Substitutions in a minibinder against a bacterial glutaredoxin family protein

Target, a bacterial glutaredoxin family protein: MANFTRVEGKDKGRIELYAISTCVWCKKARNLLDERGVEYFYIYVDLLESEENSKIKEDIKKWNPLCSFPTLIFDGERCVVGFDEGKILKELG

Starting design, a 70-residue minibinder: MNKKKKIIKRIIKILIKILLGKGTFTWEDYEELKELAAQAGNGFSFYQIGVLQIMLLKQLKKLKKKKKNN

Predicted starting complex, target first:
């Protein structure tokens, strides 16, 4: 079963990051969250076994039909597609 | 033969297109780049695509900044 990796930090709600391990914009998203010291969960979809990879991509498509990376989900309610520093910072308050 | 060089040029072309986009990287982009890296063979890994993205982004920012200042 695929598991997100938890990064410790300040509780700013539930932040989930769907990523590809070699994607520069995914790296920038993590750097931004790390710099802000917030708790978040991430998963590198490219590192998953094929069944888990397919299942996760279907989950992403519910929020982001293009299934592009990074995709960030805030509180299981709001989606930010791609590395959009302004939108991400707005969600962090 | 310049087969590896041609493959690397194709990878760079794809990366530039992605980096000029909206800060996203599709699964299809990932799969194409992974396949091309494998075809390039020894001395070029998928890790190096990560390094190339950083280098190209810096170069694209320089060109955009220079054009704007002119």
């Amino acid at each position: 079963m695929a598991n997100f990796t938890r990064v410790e930090g300040k509780d700013k709600g539930r932040i989930e990051l769907y990523a590809i391990s070699t994607c520069v914009w995914c790296k920038k998203a993590r750097n931004l969250l790390d710099e802000r010291g917030v708790e978040y969960f991430y998963i590198y979809v490219d590192l998953l076994e094929s069944e888990e990879n397919s299942k996760i991509k279907e989950d992403i498509k519910k929020w982001n039909p293009l299934c592009s990376f990074p995709t960030l989900i805030f509180d299981g309610e709001r989606c930010v597609v791609g590395f959009d520093e302004g939108k991400i910072l707005k969600e962090l308050g | 033969m310049n087969k590896k060089k041609k493959i690397i040029k194709r990878i760079i072309k794809i990366l530039i297109k992605i980096l000029l986009g909206k800060g996203t990287f599709t699964w299809e982009d990932y799969e194409e780049l992974k396949e091309l890296a494998a075809q390039a063979g020894n001395g070029f890994s998928f890790y190096q695509i990560g390094v190339l993205q950083i280098m190209l982004l810096k170069q694209l920012k320089k060109l955009k900044k220079k054009k704007k200042n002119n």

The site comprises the target's I20–C23 loop, the helical residues V24, W25, K27 and K28, a patch around V45, D46, N53 and K57, and the L66–P70 and V81–F83 segments. The binder faces it with helix 1, the following loop, and helices 2 and 3. All structures here are computed, so every effect on binding is a prediction and not a measurement. Each variant is made from and compared with the incumbent, the best design so far, which is initially the starting design.

F25Y/F46E leaves predicted binding about the same, and the starting design stays. In the binder's loop, Y25 keeps the contacts with target I20 and C23 and the backbone hydrogen bond to F69, and also rests against F69. On helix 3, E46 gives up contact with target T22 and brings a negative charge near target D46. Either both substitutions are tolerated or their effects cancel.

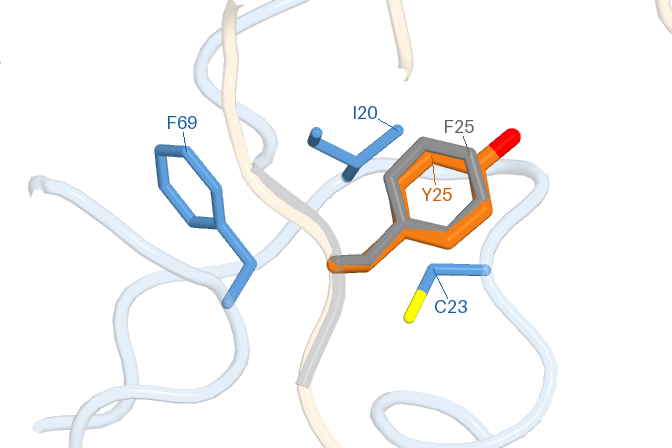
F25Y beside target I20, C23 and F69, with the old side chain gray, the new one orange and target residues blue. Here and below, any dashes link polar atoms that lie close in one sampled model; the text follows the consensus of the predictions, so the two can differ.

W27D/K61P gives a large predicted loss, and the variant cannot be placed reliably on the target. Binder W27, on helix 2, normally lies against target I20, V45, D46, N53, K57 and F69, a surface that a small, charged aspartate is unlikely to cover. K61P removes a positive charge near target K28 but may also distort helix 3.

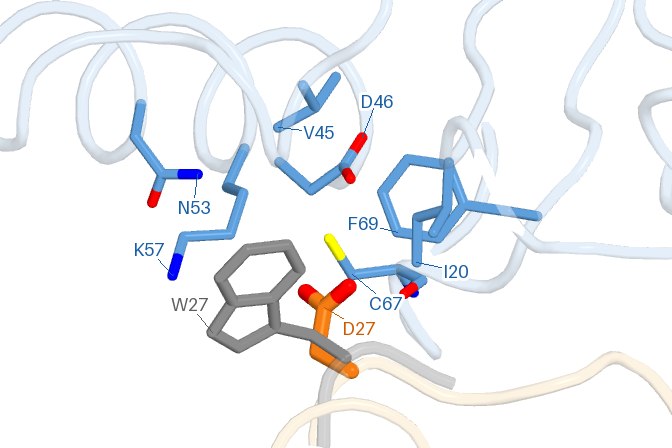
W27D, laid onto the earlier design's pose, with target I20, V45, D46, N53, K57, C67 and F69.

With T24H/V51P, predicted binding is essentially unchanged, and neither substitution is kept. Binder T24 touches target S68 and V81, whereas H24 touches and hydrogen bonds to S68 but leaves V81. Position 51 on helix 3 has no lasting target contact as either residue.

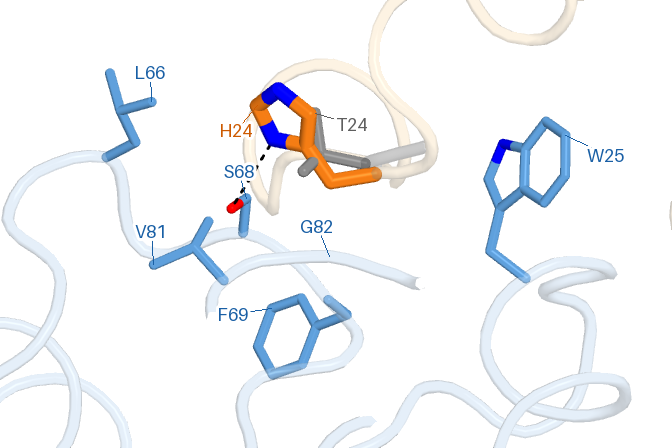
T24H with target W25, L66, S68, F69, V81 and G82.

I18L/T24Q is more likely to bind, by the model, and becomes the incumbent. Q24 trades contact with target V81 for a hydrogen bond to S68, while L18 on helix 1 only grazes target W25, as isoleucine did. Elsewhere, binder F25 shifts from target I20 toward W25, and binder L57 meets K28. Since H24 also bonds to S68 without a gain, that bond alone may not explain the improvement.

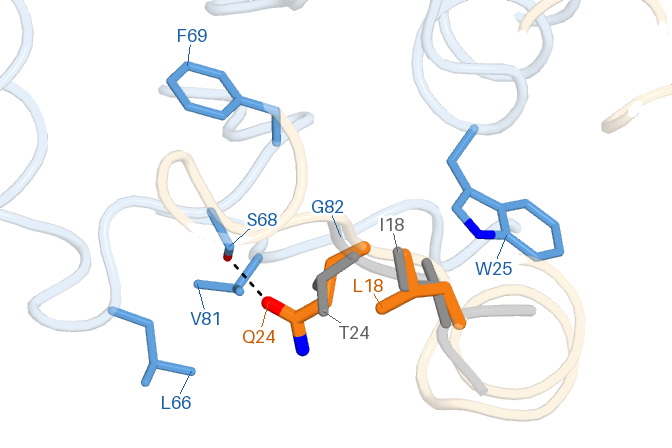
T24Q and I18L with target W25, L66, S68, F69, V81 and G82.

Y30P/Q53A is far less likely to bind, by the model, and has no dependable bound structure. In the incumbent, Y30 on helix 2 covers target I20 and D46, while Q53 on helix 3 touches target V24 and hydrogen bonds to the backbone of T22 and V24. Alanine cannot supply those bonds, and proline may disrupt helix 2, so either could be responsible.

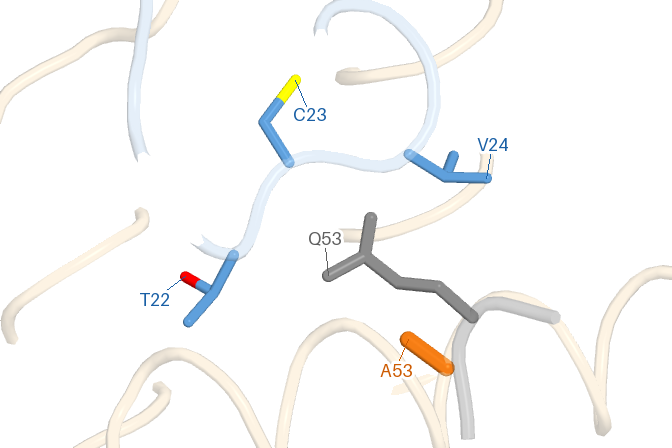
Q53A, laid onto the earlier design's pose, with target T22, C23 and V24.

T26N/L57Y produces a predicted loss. Loop residue N26 settles against target S68, which threonine only brushes. On helix 3, Y57 keeps leucine's contact with target K28, hydrogen bonds to it and reaches W25. Binder Q53 also meets target C23, and K61 no longer lies near K28. These apparently favorable changes do not account for the result.

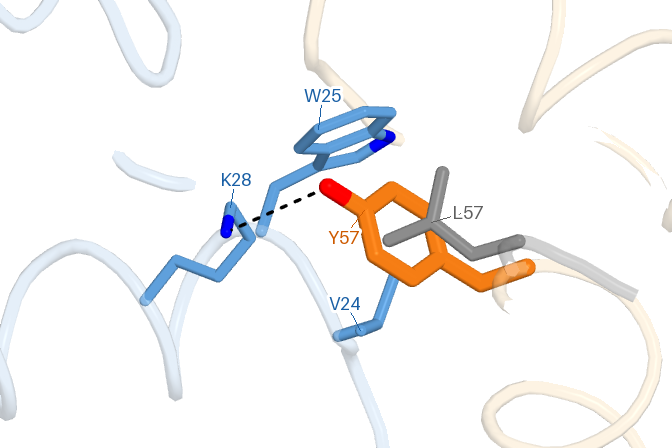
L57Y with target V24, W25 and K28.

For L19I/W27M, the predicted loss is large. On helix 1, I19 nearly loses the contact that leucine makes with target W25. M27 retains target V45, K57 and F69 but loses I20, D46, N53 and the backbone hydrogen bond that W27 makes to C67 in the incumbent. Both replacements are hydrophobic, suggesting that shape matters at one or both positions.

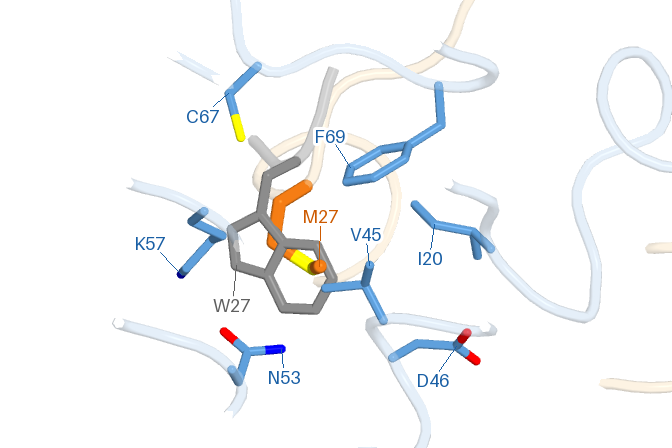
W27M with target I20, V45, D46, N53, K57, C67 and F69.

L19R/I54L is also much less likely to bind, by the model. Charged R19 makes no persistent target contact, giving up leucine's hold on W25. On helix 3, L54 lies against target V24, W25 and K28, where isoleucine only skims V24 and K27, but binder Q53 loses its bond to the T22 backbone. The new contacts probably fail to replace those lost.

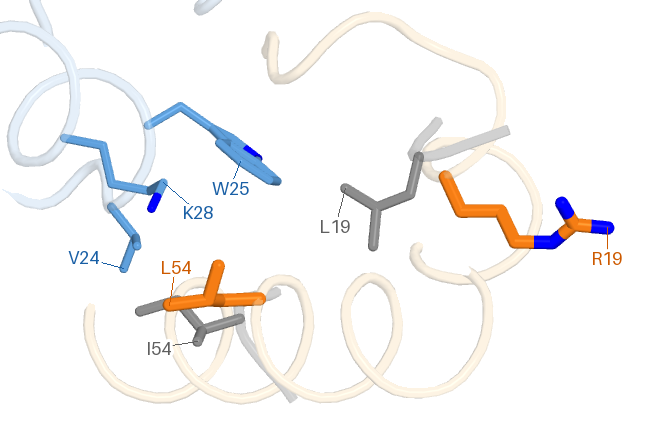
I54L and L19R, with the old binder laid onto the new pose, beside target V24, W25 and K28.

G23V/Q53V brings a large predicted loss and leaves the binding geometry uncertain. Binder G23 forms a backbone hydrogen bond with target F83, and a branched side chain may strain the loop there. V53 lacks the amide that bonds to the target's T22 and V24 backbone. The two effects cannot be separated.

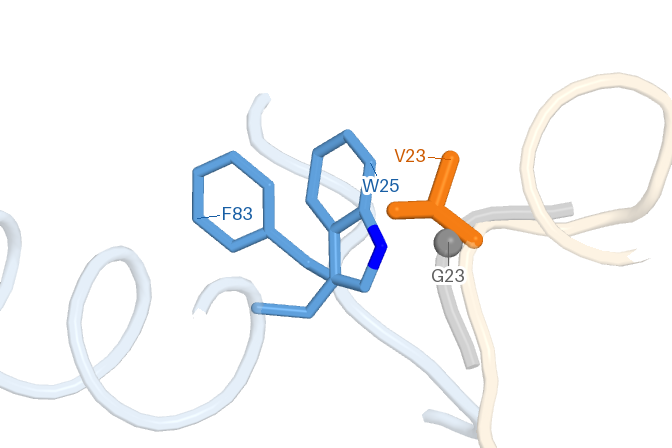
G23V with target W25 and F83.

Y30L/L57S makes binding far less likely, by the model. L30 still touches target I20 but no longer reaches D46, and S57 replaces leucine's packing against target K28 with a hydrogen bond. Both side chains are smaller, so reduced coverage of the target is a plausible cause.

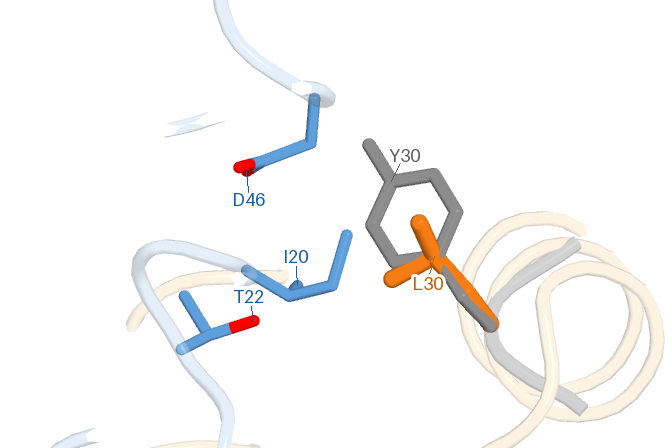
Y30L with target I20, T22 and D46.

A large predicted loss follows F25L/Q53Y. L25 keeps target C23 and the backbone bond to F69 but loses W25. Y53 lies against target V24 and W25 without glutamine's bonds to the backbone, and binder L19 and L57 lose their contacts with W25 and K28, respectively. The bulky ring may displace neighboring parts of the interface, although F25L could also contribute.

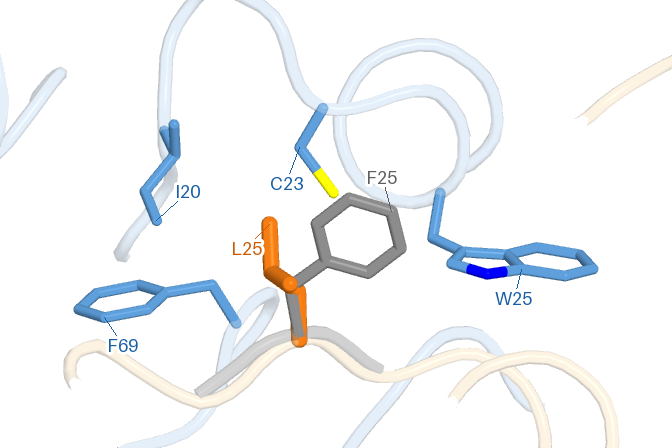
F25L with target I20, C23, W25 and F69.

F25A/K61Q likewise gives a large predicted loss. A25 preserves the backbone bond to target F69 but is too short to reach C23 or W25. Neutral Q61 only grazes target K28 and should ease repulsion, which makes the missing phenyl ring the likelier cause.

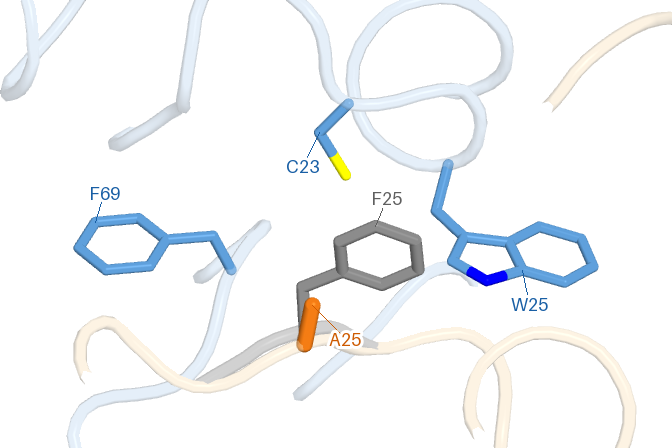
F25A with target C23, W25 and F69.

F46H/L57Y shows no appreciable predicted change, and the incumbent stays. H46 keeps contact with target T22 and adds a hydrogen bond to it. Y57 spreads over target V24, W25 and K28 and again bonds to K28. Tyrosine can evidently be accommodated here, so the earlier loss may reflect T26N, unless H46 offsets a cost.

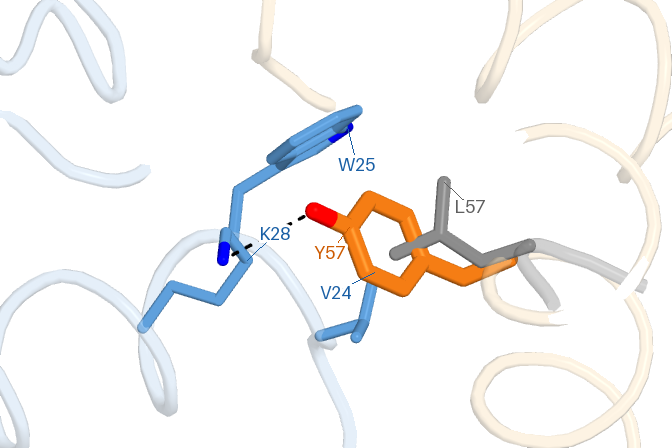
L57Y with target V24, W25 and K28.

G23W/W27K is far less likely to bind, by the model, and no reliable arrangement of the complex emerges. Tryptophan adds bulk where the binder's backbone meets target F83. Lysine removes the broad ring that covers target I20, V45 and F69 and could bring a positive charge near target K57. Either may be disruptive.

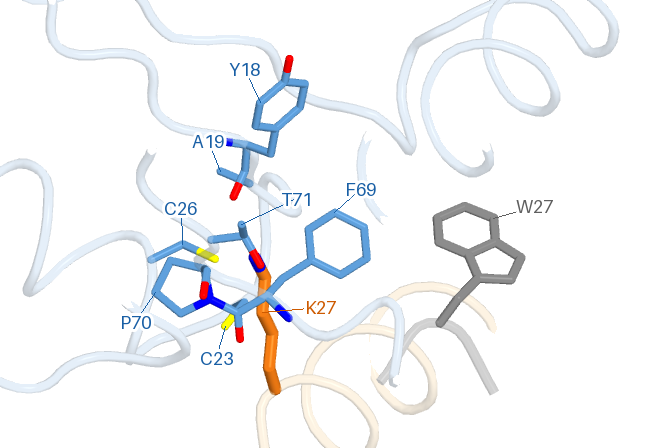
W27K, laid onto the earlier design's pose, with target Y18, A19, C23, C26, F69, P70 and T71.

With G23D/L57F, the predicted loss is again large. D23 keeps the backbone bond to target F83 and adds contacts with G82 and F83, while F57 touches K28 as leucine does. The contacts offer no clear explanation, though the loop may need glycine's flexibility, or a charge may be poorly placed against F83.

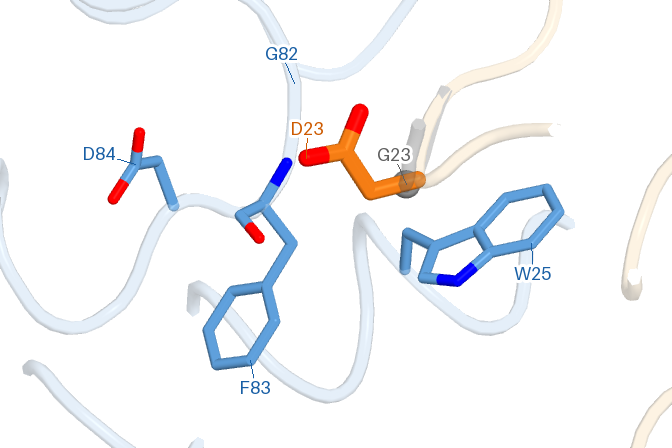
G23D with target W25, G82, F83 and D84.

F46Y/G50L yields a predicted gain and becomes the incumbent. Y46 keeps contact with target T22 and adds hydrogen bonds to T22 and D46, as its hydroxyl allows. One turn along helix 3, L50 covers target T22 and V24, where glycine scarcely reaches T22. Binder Y47 also gains contact with T22, and L57 with V24. Leucine probably fills a gap, but neither substitution is tested alone.

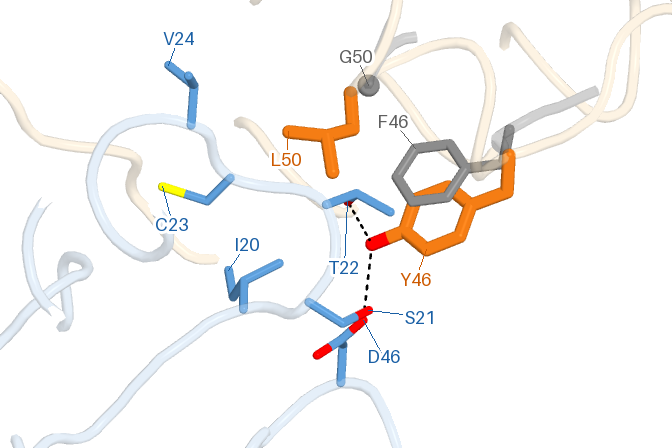
F46Y and G50L with target I20, S21, T22, C23, V24 and D46.

F25M/D29E leaves the predicted likelihood of binding about level, and is not carried forward. M25 keeps target C23 and the backbone bond to F69 and also reaches I20, so a flexible, nonaromatic side chain appears workable. Position 29 on helix 2 has no stable target contact before or after. Binder Y46 loses its bond to target D46 and Y47 loses T22, suggesting that neither contact is essential.

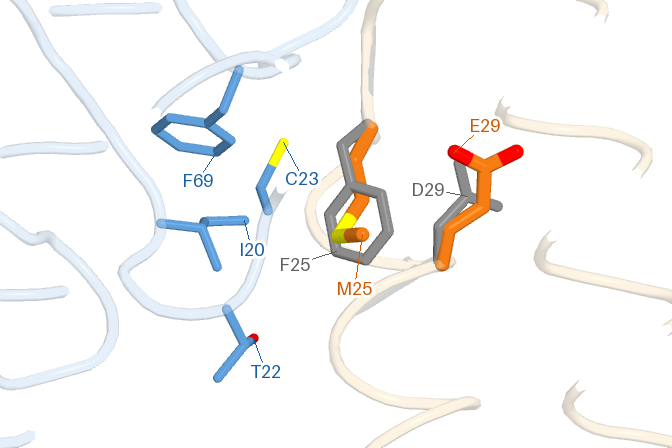
F25M and D29E with target I20, T22, C23 and F69.

The best design overall carries I18L/T24Q/F46Y/G50L. By the model, it is far more likely to bind than the starting design, and its interface is predicted with confidence.

Final design: MNKKKKIIKRIIKILIKLLLGKGQFTWEDYEELKELAAQAGNGFSYYQILVLQIMLLKQLKKLKKKKKNN

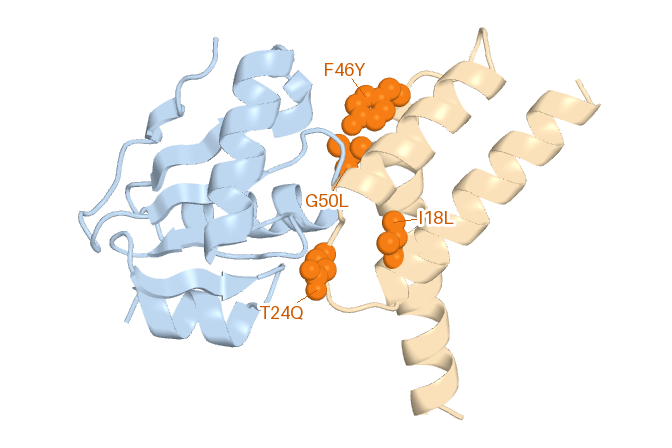
The final complex, with the target pale blue, the binder pale orange and side chains that differ from the start as orange spheres.

Because the substitutions come in pairs, preferences at single positions are inferences. The predictions favor a binder loop that bonds to the target's backbone at F83 and F69, with glycine at binder position 23 and phenylalanine, tyrosine or methionine at 25 against target C23. Glutamine at 24 supplies a hydrogen bond to target S68. On helix 2, they favor the broad rings of W27, over the patch around target I20, V45 and F69, and Y30, over I20 and D46. On helix 3, they favor the Q53 amide for the backbone of target T22 and V24, with Y46 and the nonpolar L50 alongside. Leucine suits binder position 19 against target W25 and position 57 near V24.

The predictions argue against replacing binder G23, L19, W27, Y30 or Q53, since every variant that does so shows a large loss, and against leucine or alanine at 25. Added hydrogen bonds and contacts do not by themselves ensure a predicted gain. The most promising changes appear to extend coverage of the target while leaving the existing rings and backbone hydrogen bonds in place.